Q: What chemical problem does this site on the acyl-CoA thioesterase YigI pose for a nanobody?

A: Its helices, strands and loops mix hydrophobic side chains with charged and polar groups. A binder must cover the former without burying the latter unpaired. All structures and outcomes here are computed, not measured.

Q: Here is the target: MFTIEEGRAVLQAQPFSRLLGTELTEVDADERAVTLQLDLRDELRQQHGFLHGGVIAYLADNALTFAGGLVLGPSVLTGSVNLDYLRPVSAGPVRARATVVEVAGRTAICAVQVSSADDVCAVAQGRVRLVG

And the starting nanobody: QVQLVESGGGSVQAGGSLRLSCAASGSLSDAEFVAWFRQAPGKGREGVAVISDKTYYGDAVKGRFTISQDNAKNTLYLQMNSLKPEDTAMYYCAAAYKDSSGYSSSGLLFKIYWGQGTQVTVSS

In silico complex, binder last:
């Protein structure tokens, strides 16, 4: 289990997360949940002006990996991400809240809801595993 | 394996200063981040200061504490000024390194090493 300050240090070590301006806004050890957030800006938009689906995928991927890291420790790999896009996003902030569904040995199954203005715009499930 | 040893803790009156040191057996300049954390009795561990791409401070200590790193001495420091009774805690040094035992485009892949801690006690 890590603190929000530990999680922020790990996040800031990621060059792509710094580029996107991603923030860790919640670590809830009791709910086994983390929340990553970013603001929308023109560089993150696709050709019709909505938030690019790749940014949504990045946010879901990183959020579920942090949730797995919360319960397994910081030396983890993401094994899979299955993402469903539900509706477009035109305004920020965009939040990905990941929770641990189940832990089996060295593996955590995590679920993610990605939302804007309390509307869920994507959902994901993924597998995170401890290395070594 | 990196070993970290803290020193410089002790008792001090409110308003006083202390300087903590953390000697490392492995290179601190190769770390992804180095940090000081603290834990007061009955509370969770909280981050105090971190050096990574930039220097970050917890809200409770901004303007009063300064983290620094001397690569020649392979030592991490925490200068603590204007100490308050609520700063009383066990202070831990931490260093995080890339975990090369795993490779993926997605993952965290850090190993974090912790010192044993040094006690700071601030009296009213």
């Amino acid at each position: 289990m890590f603190t929000i300050e530990e999680g922020r240090a790990v996040l800031q070590a990621q060059p792509f997360s710094r580029l996107l301006g991603t923030e860790l806004t919640e670590v809830d050890a009791d709910e086994r949940a983390v929340t990553l957030q970013l603001d929308l800006r023109d560089e993150l938009r696709q050709q019709h002006g909505f938030l690019h689906g790749g940014v949504i995928a990045y946010l879901a991927d990183n959020a579920l990996t942090f949730a797995g890291g919360l319960v397994l420790g910081p030396s983890v790999l993401t094994g899979s991400v299955n993402l469903d896009y539900l509706r477009p996003v035109s305004a920020g902030p965009v939040r990905a809240r990941a929770t641990v569904v189940e832990v089996a040995g060295r593996t955590a199954i995590c679920a993610v809801q990605v939302s804007s203005a309390d509307d869920v715009c994507a959902v994901a499930q993924g597998r995170v595993r401890l290395v070594g | 394996q990196v070993q970290l040893v803290e020193s410089g803790g002790g008792s001090v009156q409110a308003g006083g200063s202390l300087r903590l040191s953390c000697a490392a057996s492995g290179s601190l300049s190769d770390a992804e981040f180095v940090a000081w954390f603290r834990q007061a009795p009955g509370k969770g561990r909280e981050g105090v200061a971190v050096i990574s791409d930039k220097t970050y401070y917890g809200d409770a200590v901004k303007g009063r504490f300064t983290i620094s790193q001397d690569n020649a001495k392979n030592t991490l420091y925490l200068q603590m000024n204007s100490l308050k009774p609520e700063d009383t805690a066990m202070y831990y040094c931490a260093a995080a390194y890339k975990d090369s035992s795993g490779y993926s485009s997605s993952g965290l892949l850090f190993k974090i090493y912790w010192g044993q801690g040094t006690q700071v006690t601030v009296s009213s």

With each chain numbered sequentially, rather than by an antibody scheme, how do they meet?

A: The binder's CDR3 pairs its backbone with target P74, S75, V76 and T78. CDR1, CDR2 and the framework rest against helical target residues from E6 to R18.

Q: What happens if the binder gets D99I/S106H?

A: The predicted effect is strongly negative. In the parent, these CDR3 residues make hydrogen bonds: D99 to target S75, and S106 to target D61 and T78. Isoleucine cannot replace the first, and histidine may crowd the others, but the design has no reliable pose to confirm this.

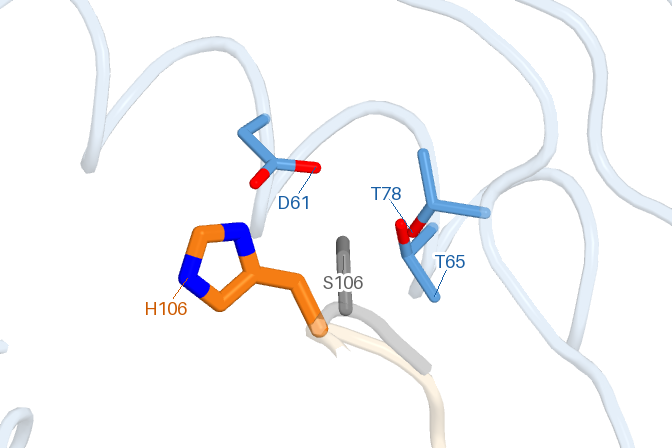
S106H beside target D61, T65 and T78, with the old side chain gray, the new one orange and target residues blue. Each close-up shows one of several predicted models, with close polar atoms joined by dashes; a bond that most other predictions lack is treated as absent in the text.

Q: And S106R/G107S?

A: This has a large negative predicted effect, with no dependable pose. Binder G107 lies lightly against target Q14, T65 and the V76 to T78 strand. Enlarging both it and its hydrogen-bonding neighbour may push CDR3 away.

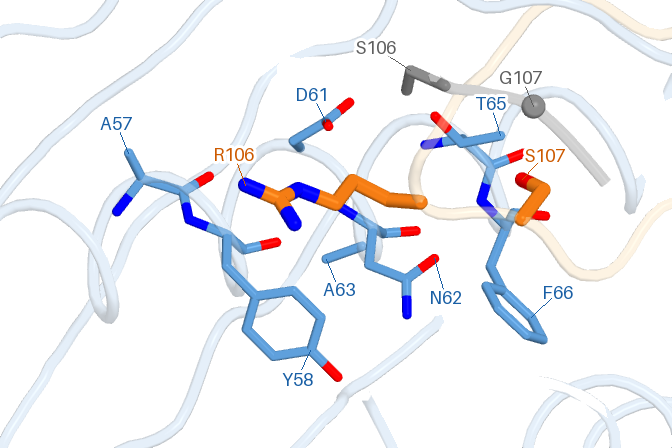
S106R/G107S laid onto the parent's pose, near target D61, N62 and T65.

Q: What about D99N/S101R/G102K/L108G?

A: Again the predicted effect is strongly negative, and placement is uncertain. Binder S101 and G102 only graze the target's C-terminus, whereas L108 nestles among target V10, T65, F66, P74 and V76. Removing that leucine is a plausible cause, though D99 also loses its charge.

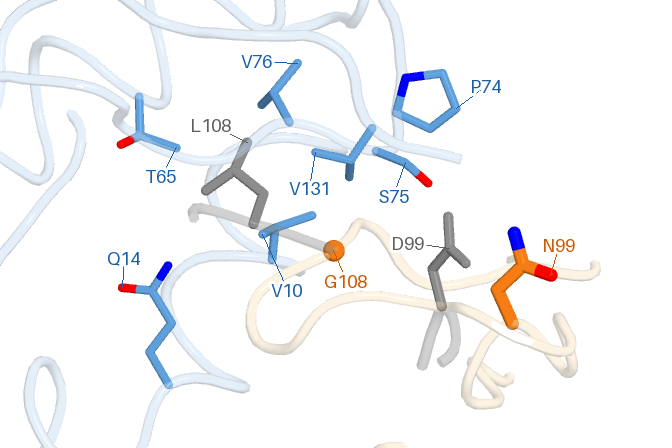
L108G and D99N with target V10, T65, P74, S75 and V76.

Q: How does V50F/D53N/G107N/L109V fare?

A: Its predicted effect is very negative, leaving no trustworthy pose. D53N removes the charge that pairs with target R18, L109V shortens a side chain resting on target L77, and the others add bulk near target A9 and the strand. Any could contribute.

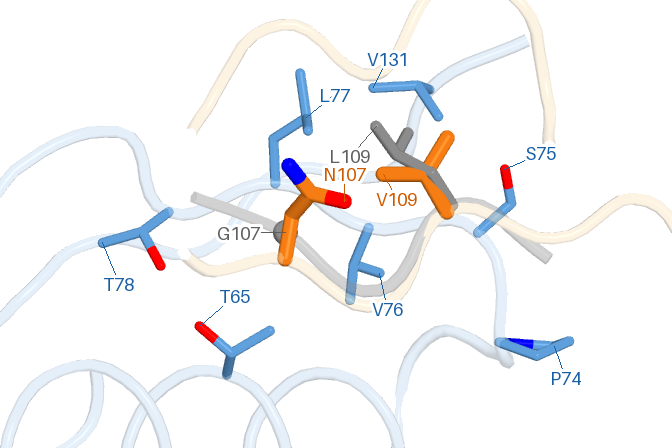
L109V and G107N with target T65, V76, L77 and T78.

Q: What does F33L/S52L do?

A: The prediction is a large negative effect, without a settled pose. In the parent, CDR1's F33 covers target A9 and V10, while CDR2's S52 brushes target Q12. Losing the ring or adding a bulky leucine may spoil the fit against this helix.

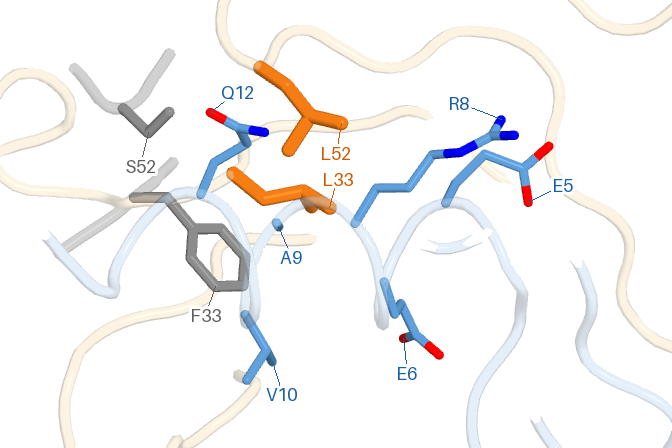
F33L/S52L with target A9, V10 and Q12.

Q: And Y56L/S101F?

A: The predicted effect is negative. The design gives up a tyrosine lying against target Q12 and adds a ring near target V131 and G132. With no reliable pose, the cause stays open.

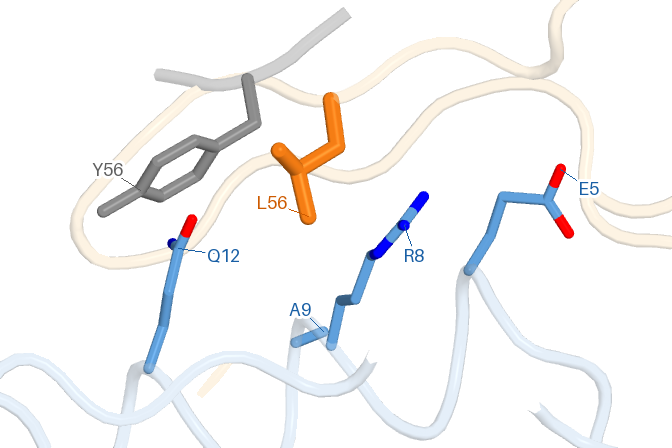
Y56L with target E5, R8, A9 and Q12.

Q: What comes of S106M/L108F/L109F/F110Y?

A: A strongly negative effect is predicted, and the complex is uncertain. All four parent residues make backbone hydrogen bonds along target P74 to T78. Larger side chains may disturb that pairing, and methionine also lacks serine's hydroxyl.

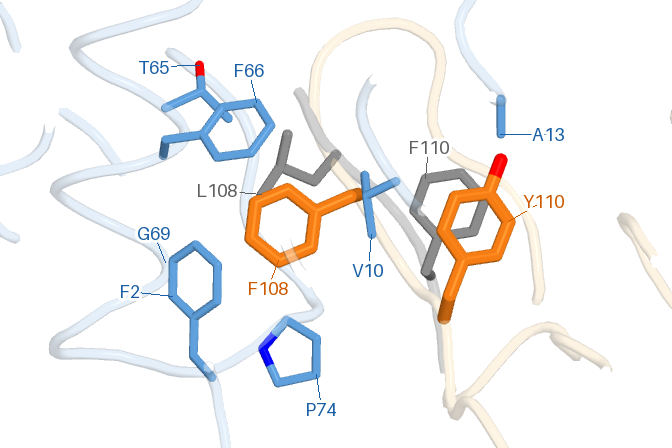
L108F and F110Y with target V10, A13, T65, F66 and P74.

Q: How about E32L/L109M?

A: The predicted effect is positive, and this design becomes the parent. Binder E32 has no steady contact, while L32 just reaches target A13. M109 keeps the backbone bond to target P74 and extends its packing from target L77 to S75, V76 and V131, although binder S104 leaves L77. Methionine's flexible reach or the removal of a charge may help.

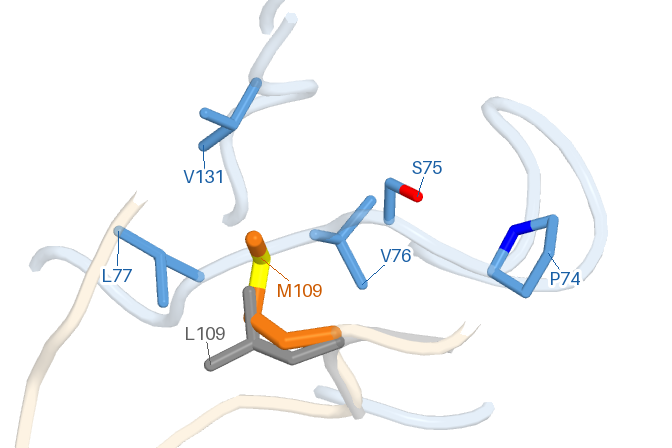
L109M with target P74, S75, V76, L77 and V131.

Q: On that parent, what does L108I/F110L do?

A: Its predicted effect is about neutral, so the parent stays. I108 keeps leucine's contacts and adds target V10. L110 retains target V10 and its backbone bonds but no longer rests on target P74. These similarly hydrophobic replacements seem tolerated together.

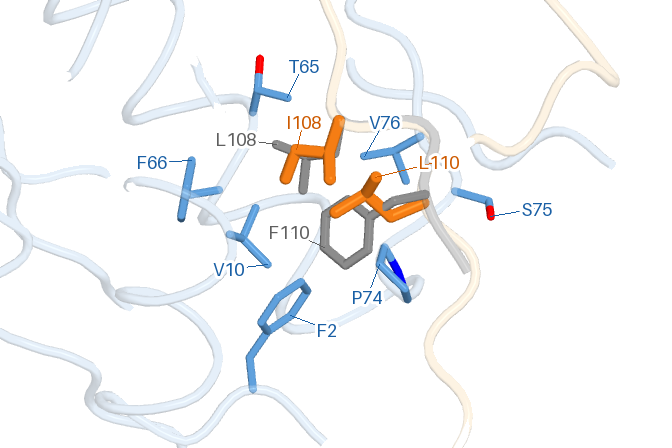
L108I/F110L with target V10, T65, F66, P74 and V76.

Q: And F33W/M109F?

A: Here the predicted effect is strongly negative, with no credible pose. Tryptophan may be too large against target A9 and V10, but phenylalanine also replaces a flexible chain beside target L77, so the blame cannot be assigned.

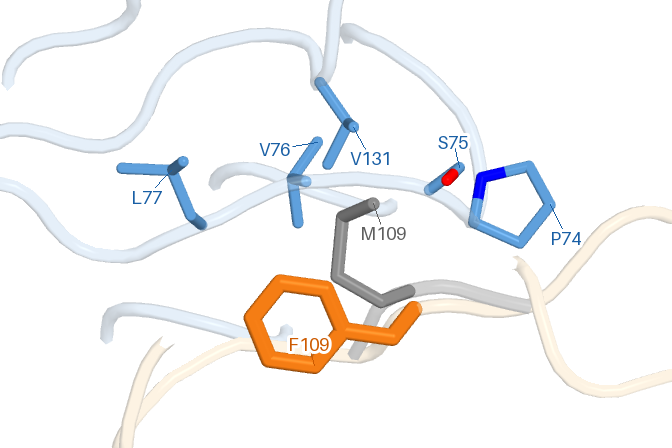
M109F with target P74, S75, V76, L77 and V131.

Q: What about S52T/F110T?

A: This pair has a positive predicted effect and is carried forward. T52 settles against target Q12, which serine only brushes, perhaps through its extra methyl. T110 loses the ring's packing on target V10 and P74 but pairs its backbone with P74 and S75. Elsewhere, binder R45 gains a salt bridge to target E6, while CDR3 gains some packing and loses some.

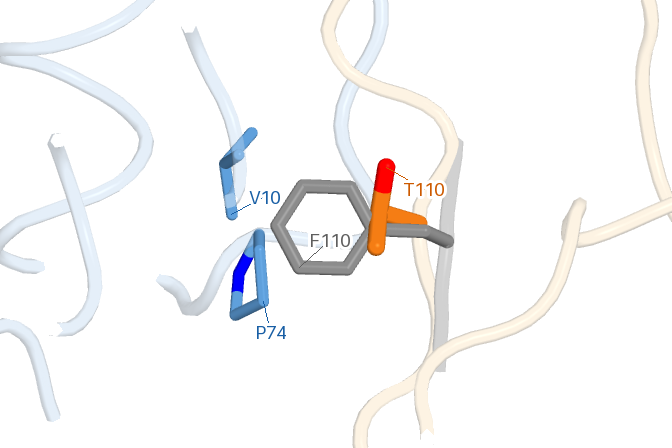
F110T with target V10 and P74.

Q: How does D99W/S101T compare with this parent?

A: It is negative in predicted effect. W99 leans on target S75 but loses aspartate's hydrogen bond there and its contact with target V131. T101, like serine, only skims the target's C-terminus, so the losses at binder position 99 seem the likelier cause.

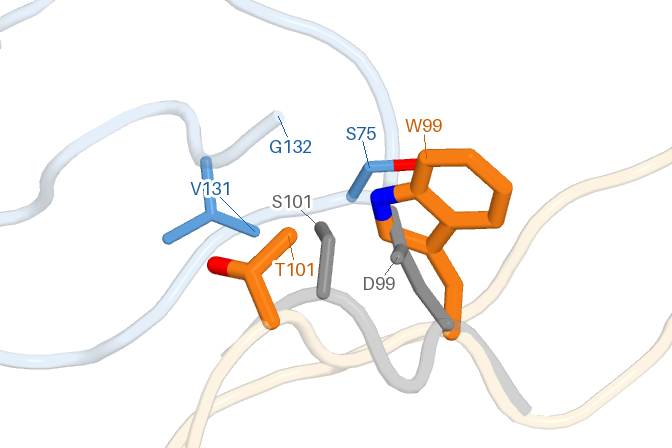
D99W/S101T with target S75, V131 and G132.

Q: And D53S/Y56T/S104A/M109F?

A: The predicted effect is positive, making this the new parent. S53 trades the salt bridge with target R18 for a hydrogen bond to target Q12, which binder position 56 releases. A104 and F109 preserve their predecessors' contacts, including target L77. Binder T52, S106 and T110 gain packing on target A9, T78 and V10, respectively, suggesting a closer overall fit. Phenylalanine at 109 is evidently acceptable in this setting.

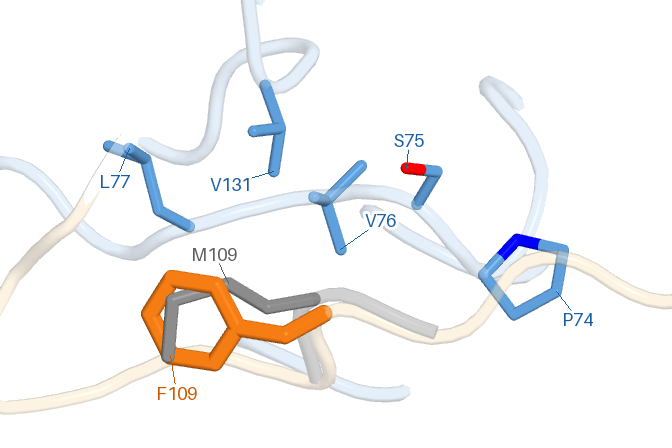
M109F beside target P74, V76 and L77.

Q: What if F109L/T110F restores those two starting residues?

A: That has a large negative predicted effect. L109 rests on target V76 instead of L77, and F110 lacks the backbone bond to target S75. Binder S106 and L108 also lose packing on target T78 and V10, so the loop may sit less snugly.

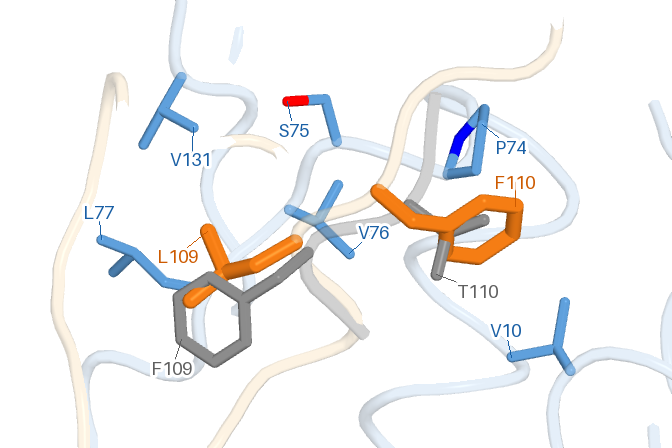
F109L/T110F with target V10, P74, S75, V76 and L77.

Q: What does F33A/D99E/S106D/G107F give?

A: A very negative predicted effect, and no dependable pose. Alanine removes the ring covering target A9 and V10, and glutamate lengthens the partner of target S75. D106 may repel target D61, while F107 may crowd the strand.

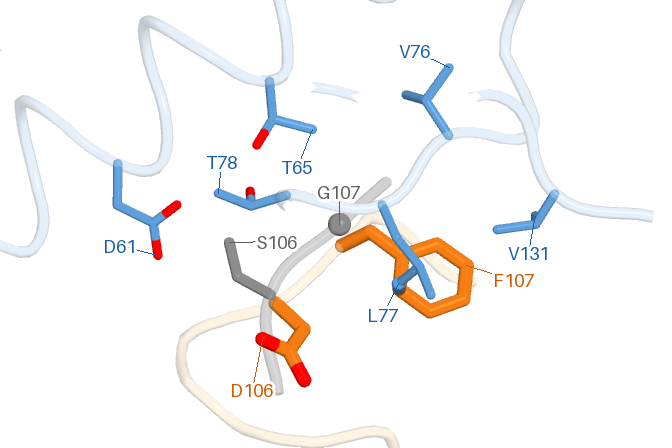
S106D and G107F with target D61, T65, L77 and T78.

Q: And L32D/G107D?

A: The effect is predicted to be strongly negative, with placement unresolved. In this parent, L32 lies against target A13, and G107 sits close to the target strand. Aspartates there could bury charges without partners.

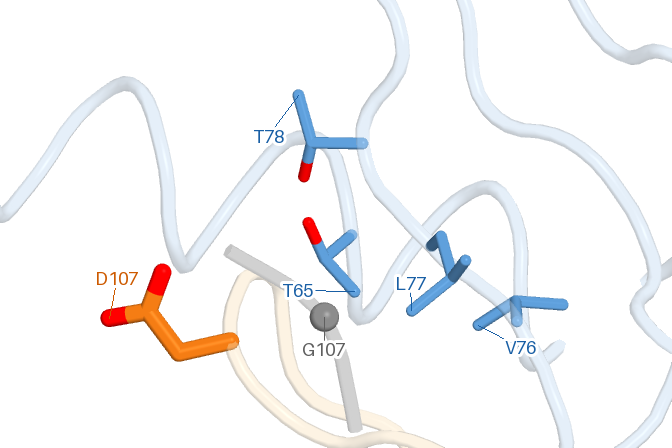
G107D with target T65, V76, L77 and T78.

Q: How about V50Y/S53K/G102V/G107Q?

A: Its predicted effect is also strongly negative, with no reliable pose. Three lightly contacting residues grow, including the glycine beside the target strand. Lysine replaces the serine bonded to target Q12 and may repel target R18.

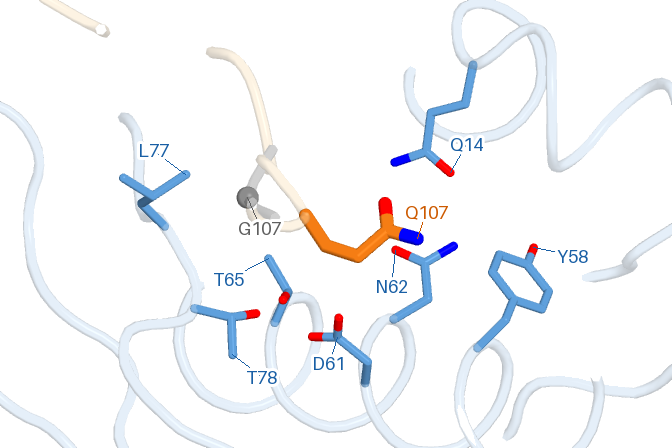
G107Q with target Q14, D61, T65, L77 and T78.

Q: Which design is best overall?

A: The one carrying E32L/S52T/D53S/Y56T/S104A/L109F/F110T. Against the start, the predicted effect is strongly positive, and its interface is modelled with confidence.

Its sequence is: QVQLVESGGGSVQAGGSLRLSCAASGSLSDALFVAWFRQAPGKGREGVAVITSKTTYGDAVKGRFTISQDNAKNTLYLQMNSLKPEDTAMYYCAAAYKDSSGYASSGLFTKIYWGQGTQVTVSS

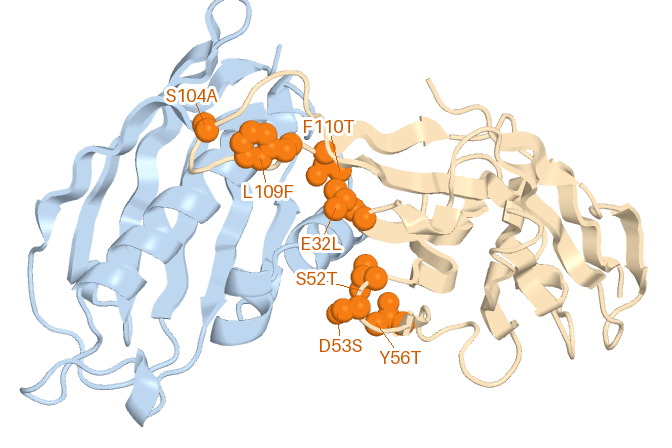
The final complex, with the target pale blue, the binder pale orange and side chains that differ from the start as orange spheres.

Q: So what does this target want from a binder?

A: The predictions favor a CDR3 whose backbone pairs along target P74 to T78. On the binder, that goes with a small hydroxyl at 106 for target D61 and T78, glycine at 107, and leucine or isoleucine at 108 for the hydrophobic patch. F109 covers target L77, a compact T110 follows it, and D99 hydrogen-bonds to target S75.

Against the helices, they favor hydrophobic binder L32 and F33, small polar T52 and S53 near target Q12, and framework F37, R45 and W114 around target E6.

They disfavor designs that add bulk or charge at binder 106 or 107, strip the side chain from 108, or replace F33 or D99. Every design combines mutations, so each single-position preference remains an inference.